# Editing a minibinder against a Streptomyces cytoplasmic protein

The target is a cytoplasmic protein from Streptomyces, or possibly one domain of it.

Target sequence: MTLTGERLQRAARRTADALPGTTSSRPFSPGLDVRKVAGKVFLIVTDDPGERIITVKAEPEHGRRLRAAYPSIGVGRYLDKTHWISVGAGPGVTAALVEELVTDSYDLVRS

Starting minibinder: MTEKEVLEKLEELMKKLEEAIKKYKKEKDYKKMEKVVGEINEKILITVADASPEIFAKGYLVMKLTARRVKKMLEEYERRNQ

Predicted structure:
Amino acid sequence: MTLTGERLQRAARRTADALPGTTSSRPFSPGLDVRKVAGKVFLIVTDDPGERIITVKAEPEHGRRLRAAYPSIGVGRYLDKTHWISVGAGPGVTAALVEELVTDSYDLVRS
Amino acid sequence: MTEKEVLEKLEELMKKLEEAIKKYKKEKDYKKMEKVVGEINEKILITVADASPEIFAKGYLVMKLTARRVKKMLEEYERRNQ
Repeated sequence: MTLTGERLQRAARRTADALPGTTSSRPFSPGLDVRKVAGKVFLIVTDDPGERIITVKAEPEHGRRLRAAYPSIGVGRYLDKTHWISVGAGPGVTAALVEELVTDSYDLVRS
Repeated sequence: MTEKEVLEKLEELMKKLEEAIKKYKKEKDYKKMEKVVGEINEKILITVADASPEIFAKGYLVMKLTARRVKKMLEEYERRNQ
């Protein structure tokens, strides 16, 4: 089931907050907050520029496949395009996919 | 990090952004410029992530404006050198 941008972000936050050792930074920032584990950022939630998205770390090969498969997944905004993807609402972006992507990012930054 | 240490580190990273832009503009390597700016921006985000809302907003704005500036430079270079 495809999510709205608001539901996409809520699913991402819920997933991140359930993972051990997650800390939240700037939950009251104007449309921008992050989740960290072991001092490293693994989830960025933002409305900038004007679209409710999340940004996560991904293995380069996996990130390329995701960007090719999902119209609403692109390179990570303002970050290294090899290792970060930005995910917006769109075809195939379900709660399950969001949960997987957030969890994968968490595992990547911890390793 | 204290807020003072965060601000000092942010200022250091901002200098590194300008140094990278200057270097790769001179070398006309705008793809490398964009890559290196993205790497420095990640360090900015990590540095400001736990700071006050004001400092976090400043760091994020630096990341956004710098990335946009560099993207425009790359696009113009590619248009001129097709």

All structures and binding outcomes here are computed predictions, not measurements.

## Helices 2 and 3 and their connecting loop

Trial 1 makes F56E+A67M in the binder's helix 3, and predicted binding is reduced. The comparison is with the reference, the best design so far, which here is the starting sequence. An aromatic ring gives way to an acid and a methyl group to a long hydrophobic chain, but neither design docks reliably, so contacts cannot explain the loss.

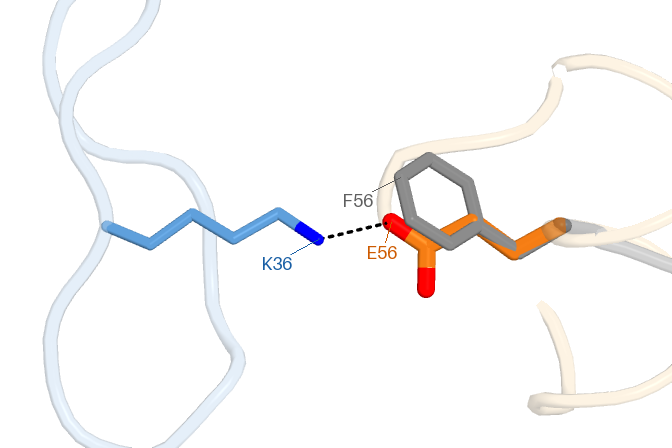
F56E near target K36, with the old binder laid onto the new pose; the old side chain is gray, the new one orange and target residues blue. Each close-up shows one of several predicted models, with close polar atoms joined by dashes; the description keeps to bonds found in a majority of the models.

With N41Y+Y60F, trial 2 gives a weaker modelled interaction. Helix 2 trades a small amide for a bulky ring, while helix 3 loses a hydroxyl. The binder's placement remains uncertain.

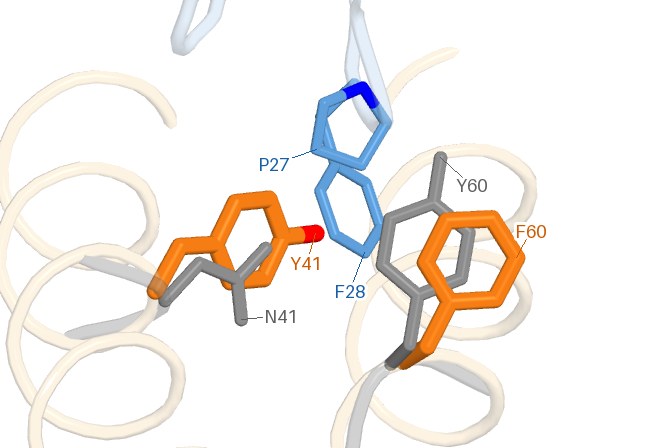
Y60F and N41Y with target P27 and F28, the old binder laid onto the new pose.

Trial 3, P53E+F56E, is predicted to bind more weakly. Two uncharged side chains at the beginning of helix 3 become acids, again with no dependable pose to interpret.

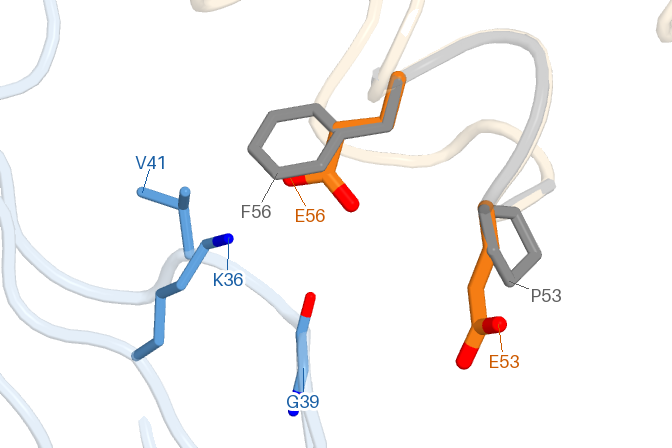
F56E and P53E with target K36, G39 and V41, the old binder laid onto the new pose.

A51T+F56E lowers predicted binding in trial 4. This time the glutamate accompanies a branched, polar residue in the loop, and docking is still unresolved. F56E appears in three losing pairs, which casts suspicion on it without isolating it.

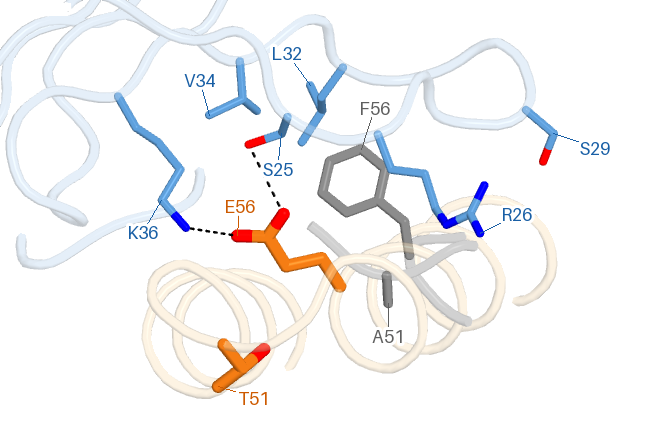
F56E and A51T with target S25, R26, S29, L32, V34 and K36.

Trial 5 puts E42L+I46N into helix 2, and predicted binding is greatly improved. A well-defined complex emerges, with the binder's L42 resting against target W84 and its N46 hydrogen bonding to the backbone of target V41. An asparagine amide can pair with an exposed strand backbone as isoleucine's side chain cannot, which may help fix the helix in place. The edits share the credit, and this design becomes the reference.

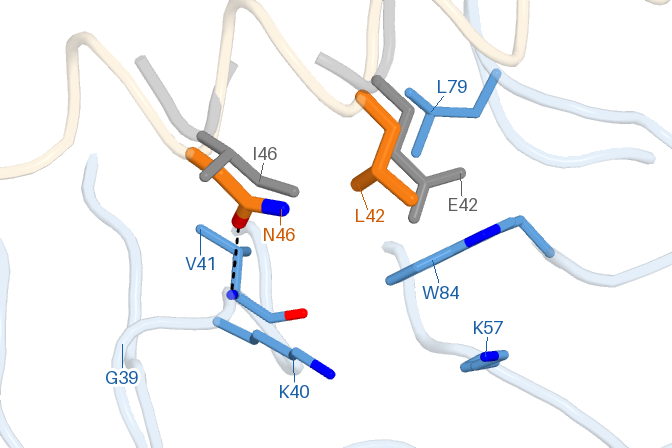
E42L and I46N with target G39, K40, V41, K57, L79 and W84.

## Around target K36, L32 and Y78

In trial 6, D50T+F56Y makes the modelled interaction much weaker. In the reference, the loop residue D50 forms a salt bridge with target K36, and F56 lies against target S25, L32 and V34. Threonine removes the charge, and tyrosine brings a hydroxyl to a largely hydrophobic patch. Either could explain why the binder no longer docks reliably.

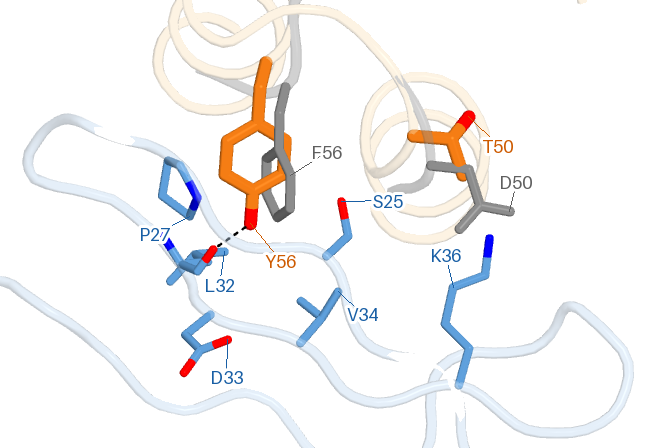
F56Y and D50T with target S25, P27, L32, D33, V34 and K36.

Predicted binding falls sharply with A57P+Y60R in trial 7. The binder's A57 has no consistent partner, but its Y60 nestles against target L32 and Y78. Arginine puts a flexible, charged chain in place of that ring, and proline may distort helix 3. No clear pose survives.

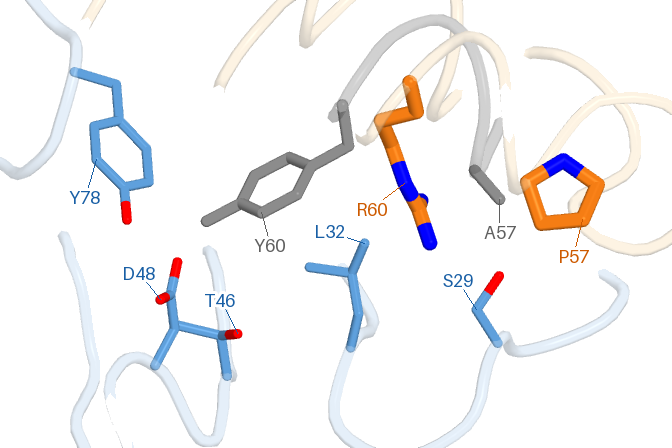
Y60R and A57P with target S29, L32, T46, D48 and Y78, the variant laid onto the earlier design's pose.

Trial 8 combines D50P+Y60F and is predicted to bind far more weakly. Phenylalanine keeps a ring for target L32 and Y78, yet the docking becomes uncertain. Proline cannot form the salt bridge to target K36 and also constrains the loop. Both replacements of D50 remove its charge, a plausible shared cause, though the missing tyrosine hydroxyl may matter too.

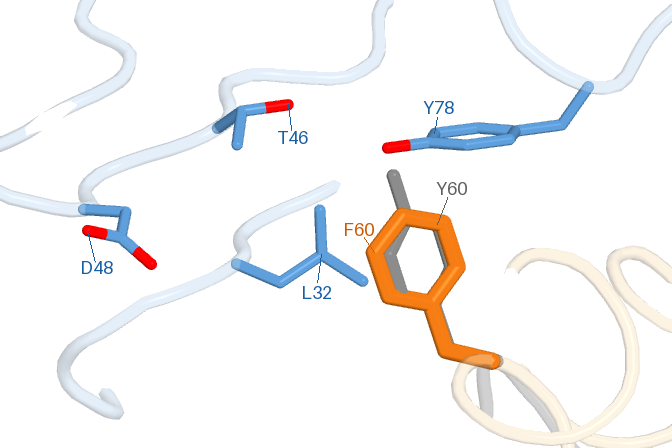
Y60F with target L32, T46, D48 and Y78.

## Charged and polar contacts along both helices

E34L+K35F, in trial 9, reduces predicted binding. In the reference, these helix 2 neighbours match opposite charges on a target loop: E34 lies along target K81 and forms a salt bridge with it, while K35 pairs with target D80. The hydrophobic replacements find no lasting partners, and the binder adopts a different pose. This loop appears to favor complementary charge over nonpolar bulk.

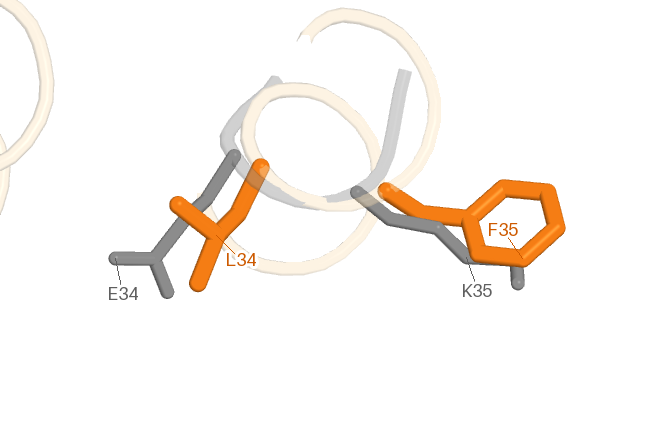
E34L and K35F, with the old binder laid onto the new pose and no target residue close enough to draw.

Trial 10 introduces A57I+K64H, and the modelled interaction gets much weaker. The binder's K64 does two jobs in the reference, lying against target Y78 and reaching target D48 with its charged tip. Histidine is shorter and mostly neutral, so it probably does neither as well. Isoleucine adds bulk where alanine has no regular contact, and the pose becomes unreliable.

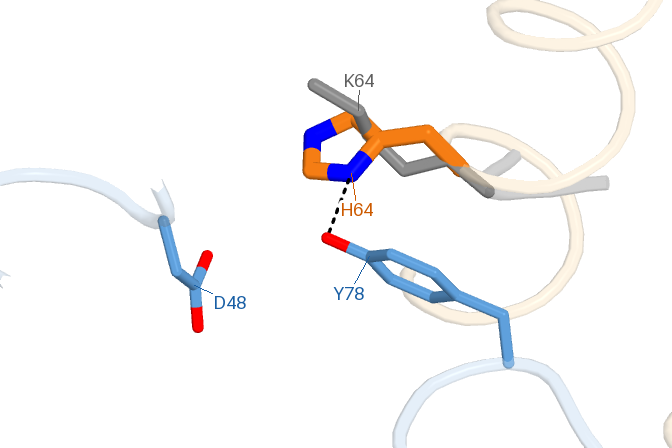
K64H with target D48 and Y78.

For A49R+K64R, trial 11 shows a large drop in predicted binding. The small A49 at the end of helix 2 sits against target K36, where arginine may bring both crowding and repulsion. K64R keeps a positive charge for target D48 but changes its shape. With no settled pose, the two effects cannot be separated.

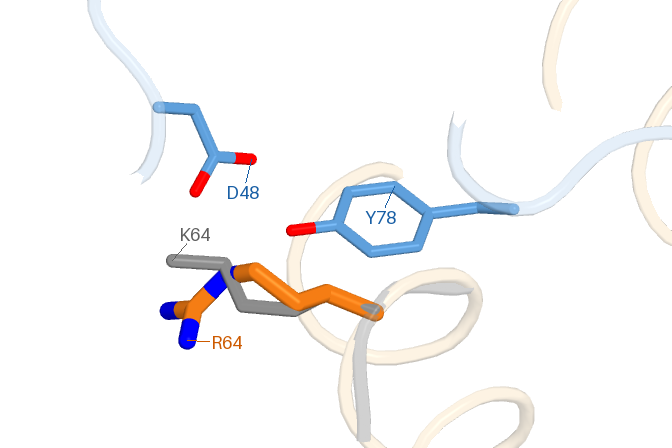
K64R with target D48 and Y78, the variant laid onto the earlier design's pose.

Trial 12, E34S+Y60I, leaves predicted binding greatly reduced and the binder's position in doubt. Serine cannot replace the salt bridge to target K81, and isoleucine, although hydrophobic, lacks tyrosine's reach and flat face toward target L32 and Y78. Every replacement of Y60 has lost, but always beside another edit.

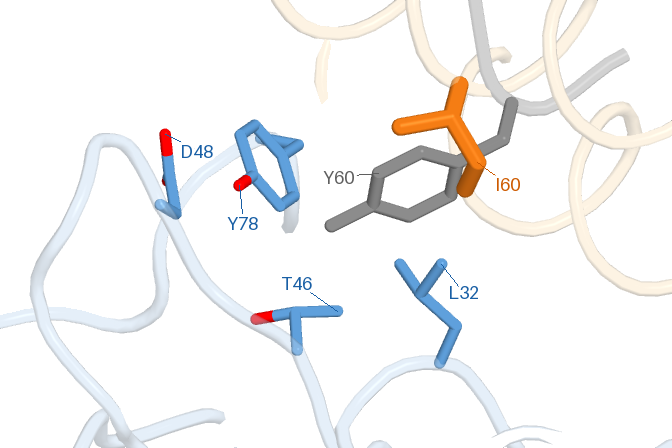
Y60I with target L32, T46, D48 and Y78.

The modelled interaction weakens greatly in trial 13, with N41Y+A57Y. The reference uses N41 to hydrogen bond to the backbone of target Y78, and a tyrosine is probably too long to reproduce that geometry. A second large ring replaces A57, which has no stable contact to build on. A defined complex no longer forms in the model.

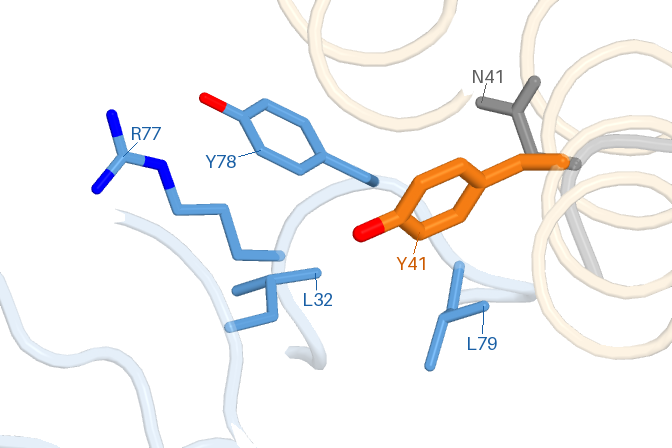
N41Y with target L32, R77, Y78 and L79.

Trial 14's N46L+A49Q variant is predicted to bind much more weakly. Leucine is close to asparagine in size, but its side chain cannot hydrogen bond to the backbone of target V41. Glutamine may also crowd target K36 where alanine fits. The docking is again uncertain, as it is with the starting design's hydrophobic I46.

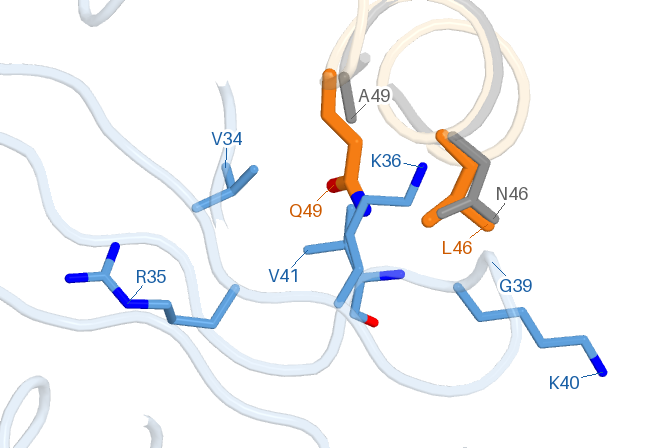
N46L and A49Q with target V34, R35, K36, G39, K40 and V41, the variant laid onto the earlier design's pose.

## Near target K57, W84 and D80

With E34D+L42E in trial 15, the modelled interaction gets much stronger. The binder's D34 keeps the salt bridge to target K81, though it loses the longer glutamate's packing there. At binder position 42, leucine only rests against target W84, whereas glutamate keeps that contact, hydrogen bonds to W84 and forms a salt bridge with target K57. The binder's N46 also now leans against target K40.

The richer contacts point to E42, although D34 may contribute. Since E42 is the starting residue, this result also suggests that I46N is the more useful half of trial 5. Both edits carry forward into the new reference.

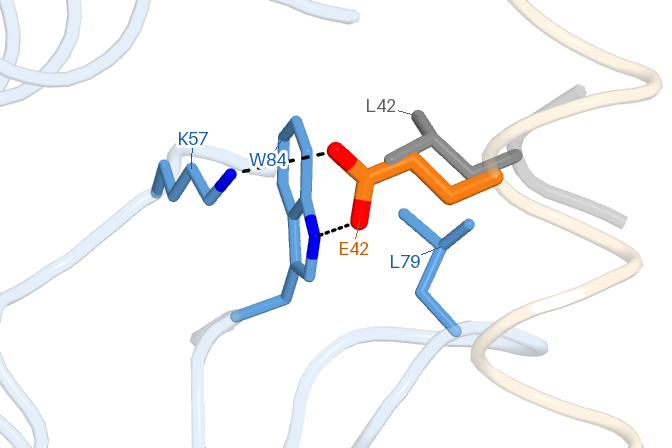
L42E with target K57, L79 and W84.

Trial 16 makes E39K+F56L, and predicted binding is improved. The binder's E39 sits close to target D80, acid against acid, and lysine turns that likely repulsion into a salt bridge. In helix 3, F56 touches target L32 and V34, while the smaller L56 keeps only L32; nearby, the binder's Y60 gains contact with target T46. The charge reversal is the most evident explanation, but neither edit is tested alone. Both are kept.

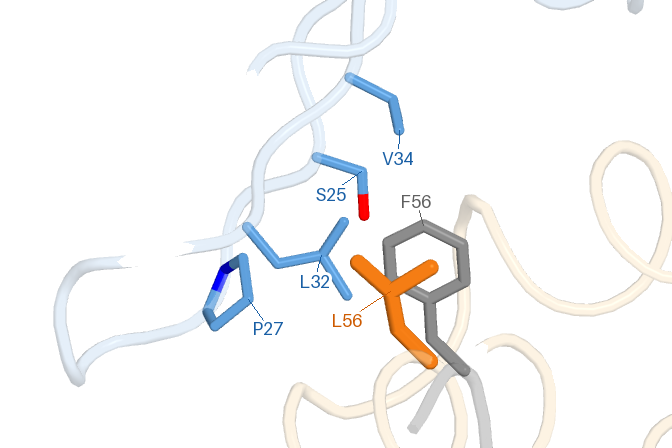
F56L with target S25, P27, L32 and V34.

## The interface as a whole

The best design comes from trial 16. It carries E34D+E39K+I46N+F56L relative to the start and is predicted to bind far more tightly, with a well-defined interface.

Final sequence: MTEKEVLEKLEELMKKLEEAIKKYKKEKDYKKMDKVVGKINEKILNTVADASPEILAKGYLVMKLTARRVKKMLEEYERRNQ

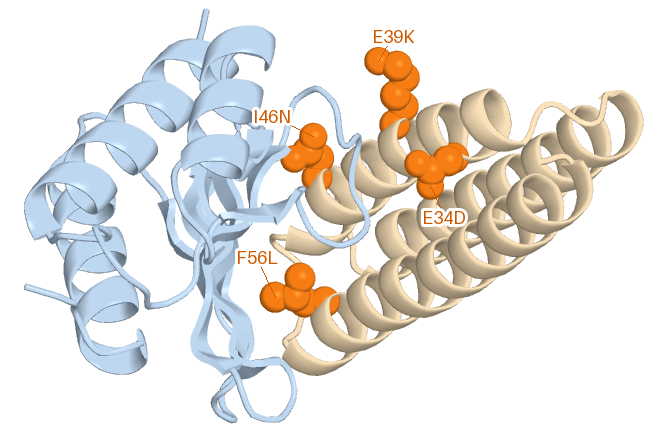
The whole final complex, with the target pale blue, the binder pale orange and side chains that differ from the start as orange spheres.

The predictions favor matched charges along the binder's helix 2 and loop: an acid at 34 for target K81, lysines at 35 and 39 for target D80, glutamate at 42 for target K57 and W84, and aspartate at 50 for target K36. The binder's K35 also hydrogen bonds to target T82. Between these charges, asparagines at 41 and 46 engage the backbone of target Y78 and V41, respectively. The binder's L45 covers target V41 and I44, and a small A49 fits against target K36.

On helix 3, the predictions favor a mostly hydrophobic face: P53 on target P27, a nonpolar residue such as leucine at 56 on target L32, Y60 on target L32, T46 and Y78, M63 on target L79, and A67 on target Y78. Lysine at 64 both touches target Y78 and pairs with target D48.

Because every trial changes two residues, the warnings are inferences. The predictions argue against removing the salt bridges, swapping either asparagine for a hydrophobic or aromatic residue, enlarging A49 or A57, putting proline at 50 or 57, adding polarity at 56, replacing Y60, or leaving an acid facing target D80.